# Redesigning a nanobody against a CENP-V/GFA domain protein

The target was a CENP-V/GFA domain-containing protein from Pseudomonadota.

Target sequence: MSTSYSGGCACGAVRYNVSGEPVAMVDCQCRQCQRESGTGHQSHMVFMAAEVEIHGSTSAWEMTGDGGTLKRPAFCPTCGSPVFMTFPATPDIFILRPASLDQPEHYKPTLVTWTEAAQAWDHVDPTAASFPRMPPAG

Starting nanobody, numbered sequentially along the chain: QVQLVESGGGLVQAGGSLRLSCAASGFSISRKLMYWYRQAPGKEREWVAAILSSESSTEYADSVKGRFTISRDNAKNTVYLQMNSLKPEDTAVYYCYVNLRRAYWGQGTQVTVSA

Structure prediction before any mutation:
Amino acid sequence: MSTSYSGGCACGAVRYNVSGEPVAMVDCQCRQCQRESGTGHQSHMVFMAAEVEIHGSTSAWEMTGDGGTLKRPAFCPTCGSPVFMTFPATPDIFILRPASLDQPEHYKPTLVTWTEAAQAWDHVDPTAASFPRMPPAG
Amino acid sequence: QVQLVESGGGLVQAGGSLRLSCAASGFSISRKLMYWYRQAPGKEREWVAAILSSESSTEYADSVKGRFTISRDNAKNTVYLQMNSLKPEDTAVYYCYVNLRRAYWGQGTQVTVSA
Repeated sequence: MSTSYSGGCACGAVRYNVSGEPVAMVDCQCRQCQRESGTGHQSHMVFMAAEVEIHGSTSAWEMTGDGGTLKRPAFCPTCGSPVFMTFPATPDIFILRPASLDQPEHYKPTLVTWTEAAQAWDHVDPTAASFPRMPPAG
Repeated sequence: QVQLVESGGGLVQAGGSLRLSCAASGFSISRKLMYWYRQAPGKEREWVAAILSSESSTEYADSVKGRFTISRDNAKNTVYLQMNSLKPEDTAVYYCYVNLRRAYWGQGTQVTVSA
């Protein structure tokens, strides 16, 4: 009935448990996501209405997405690992960084966004639906 | 049954202080993401502060940073918002929020800051 996802940072100082069902799994190749992740895209395991428990302390910073949305990526201040992202204006949304999962094989992206900004060396899943920018609002 | 009940609002002169409480029941606030929001008349509800896991994992809107402090007391199952150096633009109804696989909001507490 309830699915739970555990994970944390590389050094173990931050641990989490997230109960809920992901509503989307998206790789974004925009320049902002490239800089935030340190590689060619950032991965988003998206939850609405999740129950989140966090052990340890995280740091976060604030950035503005293309639509003007404030986003707060969180990372371990000891080892720098990105772990999740939150949205001040829409607290229902919680995004896990799939590389921080104890079982990262649960991440199966079906959508790639901002492919027009993609670096030639970044090879994402060719079977995922892809969009040059954000897909049309639904 | 999950409930959030805010208290501690009132009328205060500019420059003054208030401490808001959000008493939670039906769940433990320990390690939960807990938030304060506010809504002024005629405006959209806006985020004020968040506490993620401990007091070292706190976040604030720019408009209140340095003046407001969010904290929690797990033994009392209560989240606090200490508001210092209050300004008339802080006048609003203040709400506590948590997501426990569904959104829960308190009924709010009125803060009015007079010039």

All the structures and effects on binding described here were computed, and none was measured in an experiment.

## Trial 1: L52N and L100I

We began with two of the binder's leucines. L52, in CDR2, grazed the target's I54, T58 and F84, while L100, in CDR3, rested against the target's E51. With L52N and L100I together, predicted affinity decreased sharply.

The variant had no reliable pose, so there were no new contacts to inspect. A polar asparagine may have suited those largely hydrophobic surroundings poorly, but either mutation could have been responsible. The starting design remained the baseline.

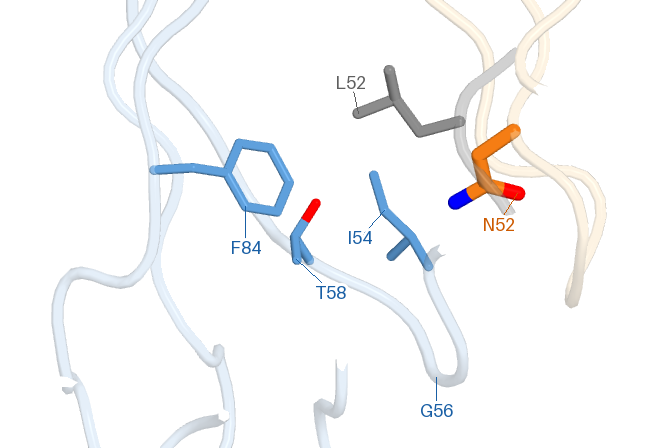
L52N beside target residues I54, G56, T58 and F84, with the old side chain in gray, the new one in orange and the target in blue. In every panel, a dashed line is a polar contact in that particular model; a bond that most other predictions lack is treated as absent in the text.

## Trial 2: L33E and S57T

The binder's L33, in CDR1, lay against a hydrophobic patch formed by the target's V52, I54 and F94. Its S57, in CDR2, hydrogen-bonded to the backbone of target T58. The predicted effect of L33E with S57T was strongly negative.

No trustworthy complex emerged. Burying a charge among nonpolar side chains is costly, which made glutamate the likelier culprit, although threonine was never tested separately.

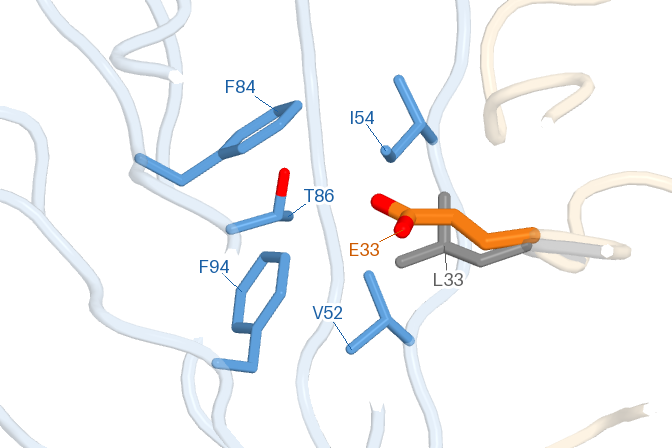
L33E, laid onto the earlier design's pose, with target residues V52, I54, F84, T86 and F94.

## Trial 3: L33W and L100I

Next, L33W put a large aromatic ring in place of the leucine on that hydrophobic patch, and L100I changed the leucine beside target E51. This variant was expected to be a much weaker binder.

Its placement on the target was uncertain. Perhaps the patch needed the right size as well as nonpolar chemistry, though L100I could also have caused the loss.

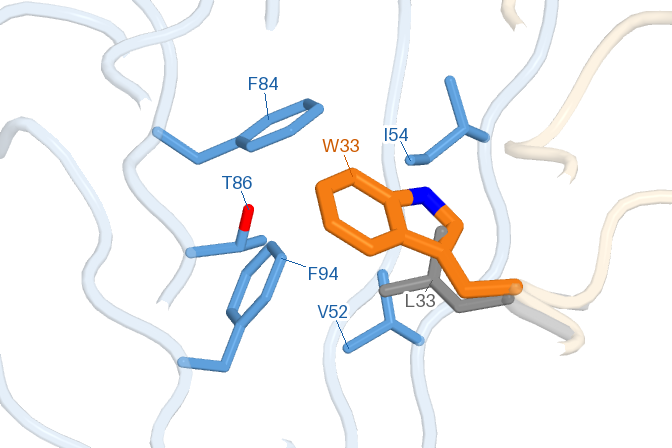
L33W, laid onto the earlier design's pose, with target residues V52, I54, F84, T86 and F94.

## Trial 4: N99R

N99R was a single mutation in CDR3, where the asparagine had leaned on the target's A49. Predicted affinity decreased.

Arginine kept that contact and added a salt bridge to target D92. Elsewhere, the backbone of binder Y60 gained a hydrogen bond to target R72, and binder K65 paired with target E62. However, K65 also approached the like-charged R72, and binder K32 lost its packing against target E51. The long side chain may have shifted the binder at a cost the new bonds could not repay.

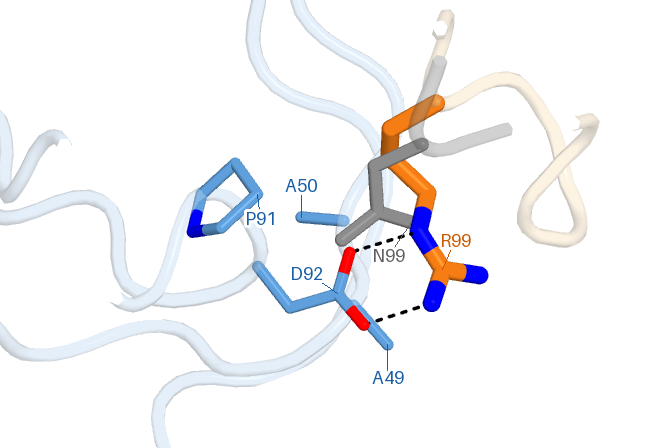
N99R with target residues A49, A50, P91 and D92.

## Trial 5: S57W and R101Y

Here two polar binder residues became aromatic, through S57W and R101Y. The serine had bonded to the backbone of target T58, and the CDR3 arginine had hydrogen-bonded to target S2 while lying against S19. The pair had a large negative predicted effect.

There was no dependable pose to examine. Rigid rings might have failed to reproduce those polar contacts, but the blame could not be divided.

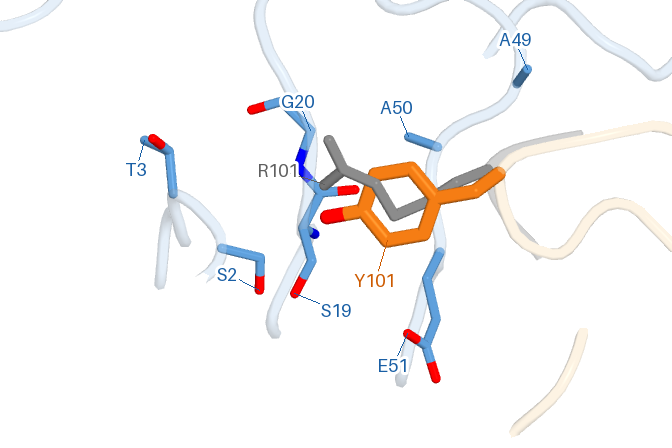
R101Y with target residues S2, T3, S19, G20, A49, A50 and E51.

## Trial 6: K32H and S53P

The binder's K32, in CDR1, formed salt bridges with the target's E51 and E53. Its S53, in CDR2, touched target I54 and hydrogen-bonded to the backbone of G56. After K32H and S53P, predicted affinity decreased steeply.

The modelling could not settle on a complex. Histidine is shorter than lysine and mostly neutral, so it probably served the glutamates poorly, while proline may have constrained CDR2. Either could have been enough.

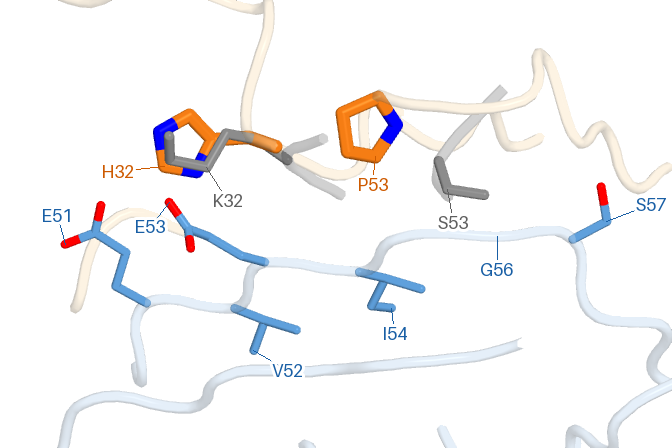
K32H and S53P with target residues E51, V52, E53, I54, G56 and S57.

## Trial 7: R101N

R101N changed only the binder arginine that reached the target's S2 and S19. The result was expected to be a far weaker binder.

Again the pose was unreliable, but this time one mutation accounted for it. Asparagine can still form hydrogen bonds, so polarity alone was apparently insufficient. Arginine's reach or charge, which tyrosine also lacked, probably mattered.

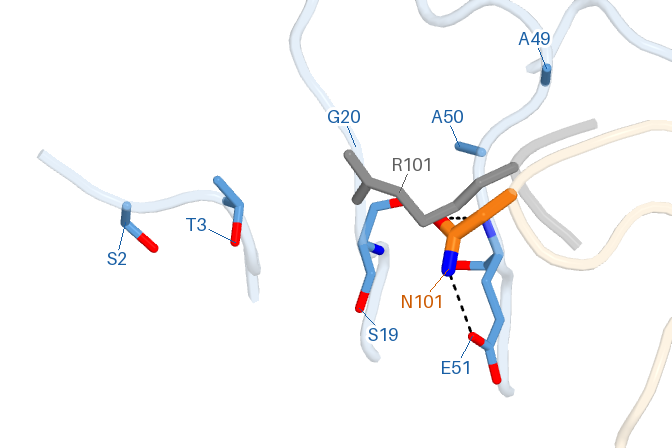
R101N with target residues S2, T3, S19, G20, A49, A50 and E51.

## Trial 8: R31Q and L100F

The binder's R31, in CDR1, lay against target E53 and H55, hydrogen-bonded to H55, and paired backbone to backbone with I54. R31Q came with L100F, at the leucine next to target E51. Their predicted effect was heavily negative.

Without a credible pose, the cause stayed unclear. Glutamine could in principle have kept the backbone bond, and phenylalanine may have been too bulky at position 100.

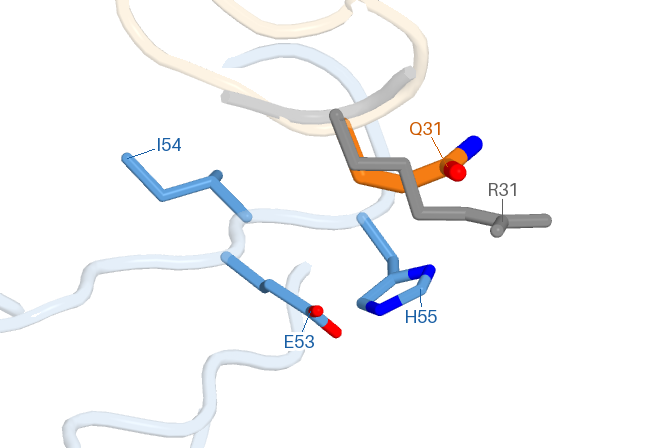
R31Q with target residues E53, I54 and H55.

## Trial 9: Y35T and S54Q

Y35T and S54Q altered binder residues with little direct involvement. The CDR1 tyrosine only brushed target T86 and P91, and the CDR2 serine had no consistent partner. Predicted affinity decreased greatly.

The variant could not be placed convincingly, and the old contacts did not explain why. One of these residues may have supported the binder's own shape.

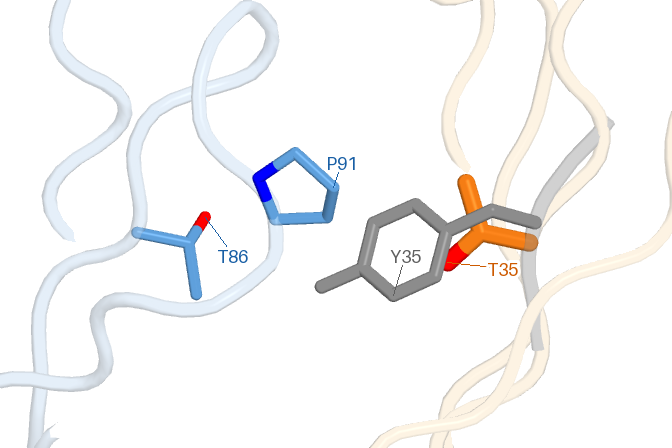
Y35T with target residues T86 and P91.

## Trial 10: L52I and L100F

We returned to the binder's leucines near target I54, T58 and F84 and beside target E51. L52I and L100F kept both positions hydrophobic. This design was expected to be a considerably weaker binder.

It also lacked a reliable pose, so side-chain shape seemed to matter at one site or both. Every variant at position 100 had fared badly, but always alongside another mutation.

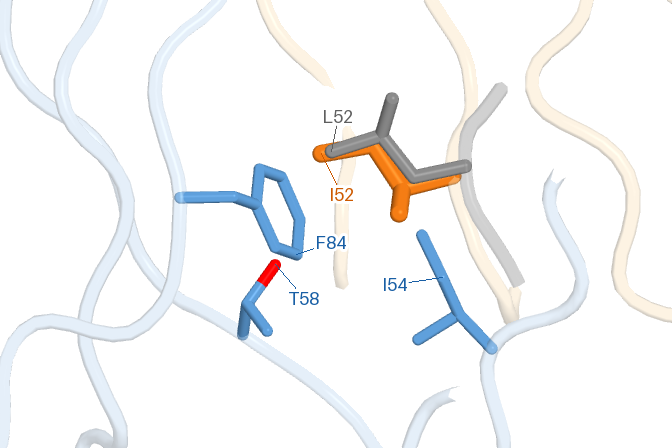
L52I with target residues I54, T58 and F84.

## Trial 11: N99A

N99A trimmed the binder asparagine resting on target A49 down to a methyl group. Predicted affinity increased.

Alanine kept the contact, and the backbone of binder R101 gained a hydrogen bond to the backbone of A49. Taken with the arginine result, this suggested that a small residue let CDR3 settle more closely against the target loop. The N99A design became the baseline.

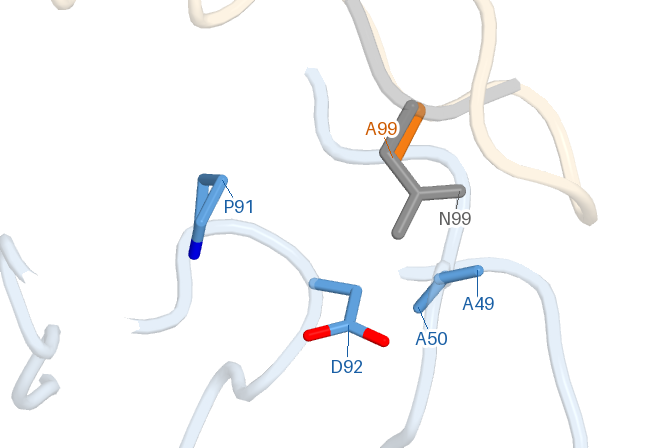
N99A with target residues A49, A50, P91 and D92.

## Trial 12: L52N

In this baseline, binder L52 sat against the target's F84, and L52N was now tried alone. The predicted effect was strongly negative.

Asparagine touched target I54 instead of F84, and neighbouring binder S53 lost its own packing against I54. Leucine's nonpolar fit to the aromatic ring was probably important, and this mutation might have sufficed to explain the first trial.

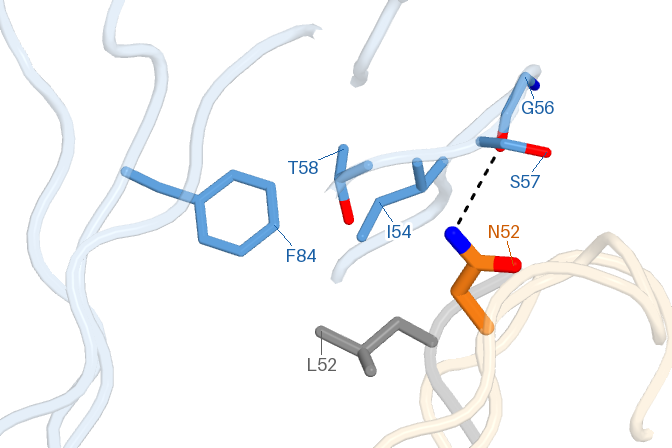
L52N with target residues I54, G56, S57, T58 and F84.

## Trial 13: S53G and R102G

S53G removed the binder side chain that contacted target I54 and bonded to the backbone of G56. R102G removed a CDR3 arginine that only skimmed target A49. The double mutant was expected to be a stronger binder.

G53 made only faint contact with I54 and G56, but binder L52 now packed against I54, and binder E55 against target S57. Meanwhile, G102 formed a backbone hydrogen bond with A49. Glycine may have let both loops adjust, though neither mutation could be credited alone. Both joined N99A in the baseline.

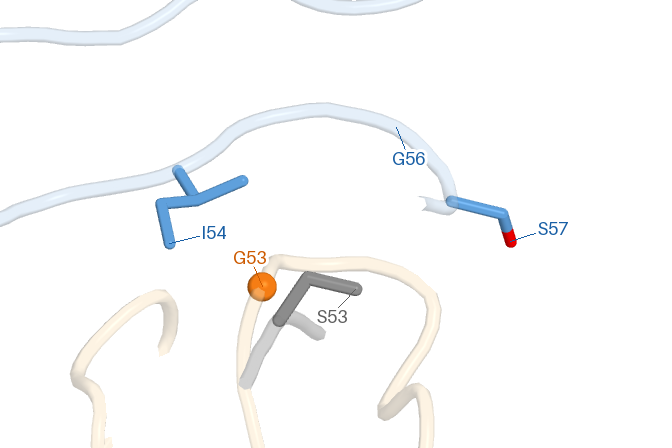
S53G with target residues I54, G56 and S57.

## Trial 14: R31S and A103S

By now, binder R31 had a salt bridge to target E53, along with its packing on E53 and H55 and its backbone bond to I54. Binder A103, in CDR3, lightly touched target A49. With R31S and A103S, predicted affinity was essentially unchanged.

S31 kept the backbone bond and some contact with E53, but lost the salt bridge and H55. S103 grazed target A49 and D92. Binder L33 gained packing on target V52 and I54, while L52 lost it on I54. The arginine seemed dispensable here, unless other changes offset its loss. Neither mutation was kept.

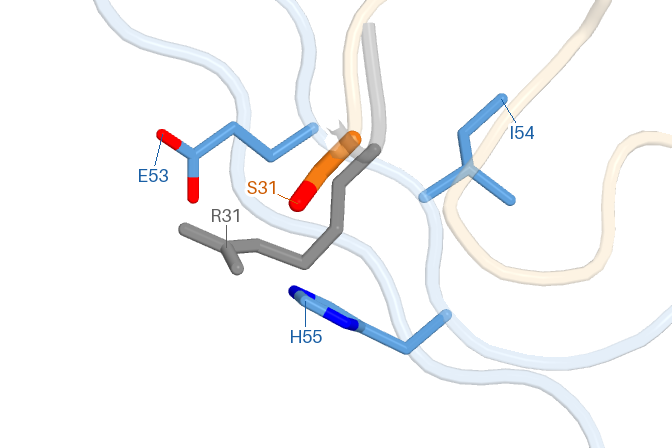
R31S with target residues E53, I54 and H55.

## Trial 15: R31G and E55D

R31G removed that same side chain from target E53 and H55, while E55D shortened a CDR2 glutamate lying against target G56 and S57. The predicted effect was negative.

G31 retained only the backbone bond to I54, and D55 had no lasting target contact. Binder L33 and L52 shifted their packing as in the previous trial. Since serine had been tolerated at position 31, the loss might have come from glycine's missing contact with E53 or from aspartate's shorter reach. The baseline stood.

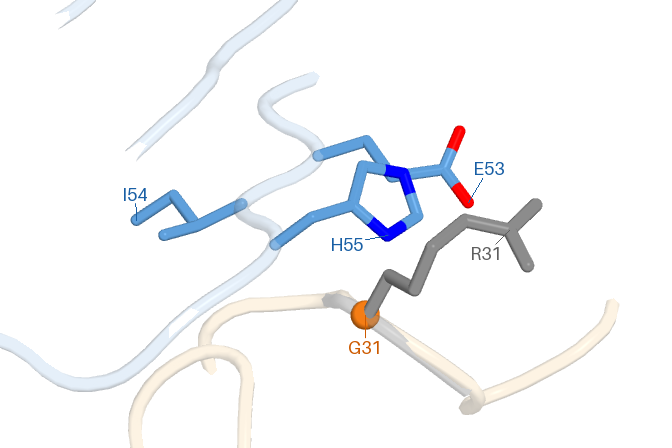
R31G with target residues E53, I54 and H55.

## Trial 16: G102E and A103S

G102E and A103S changed neighbours in CDR3, where the glycine had a backbone bond to target A49 and the alanine just reached the same residue. Predicted affinity increased.

E102 lost that bond and only brushed A49, while S103 lightly touched A49 and D92. These contacts did not explain the gain, and neither mutation was tested alone. Both were kept.

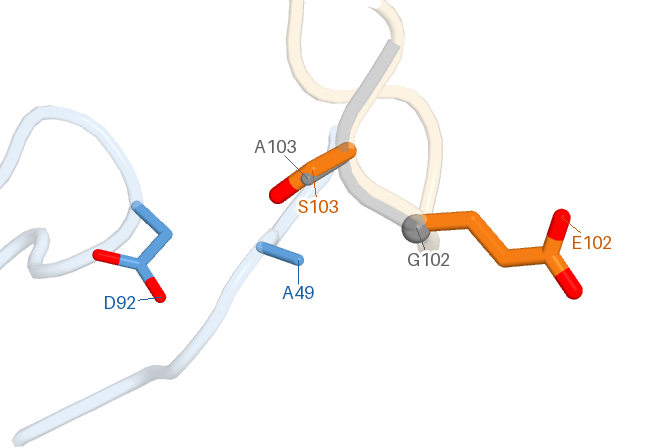
G102E and A103S with target residues A49 and D92.

## The resulting design

That variant was the best overall, carrying S53G, N99A, R102E and A103S relative to the start. It had a confidently modelled interface and was expected to be a much stronger binder than the original.

Final sequence: QVQLVESGGGLVQAGGSLRLSCAASGFSISRKLMYWYRQAPGKEREWVAAILGSESSTEYADSVKGRFTISRDNAKNTVYLQMNSLKPEDTAVYYCYVALRESYWGQGTQVTVSA

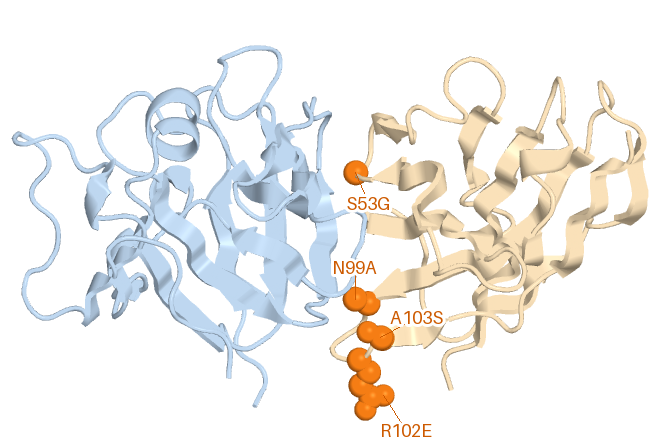
The final complex, with the target in pale blue, the binder in pale orange and side chains that differ from the start as orange spheres.

## What the target wanted from a binder

The predictions favored keeping the binder's grip on the target strand from E51 to H55. That meant backbone pairing from positions 31 and 54 to target I54, a positive K32 facing E51 and E53, and leucines at 33 and 52 for the hydrophobic surface around F94, I54 and F84. Binder E55 and S57 held the adjoining target loop, G56 to T58.

Binder aromatics Y35, Y37, W47, Y97 and W105 covered the target's P88 and P91, and binder E59 paired with target R72, although of these binder residues only Y35 was varied.

In CDR3, the predictions favored a small residue at 99 against target A49 and a long, positive arginine at 101. Positions 53, 102 and 103 left room for change. The best-supported things to avoid were asparagine at 52 or 101 and arginine at 99, even with its extra salt bridge. Paired mutations also argued, less firmly, against charge or bulk at 33, against proline at 53, and against replacing K32 or L100.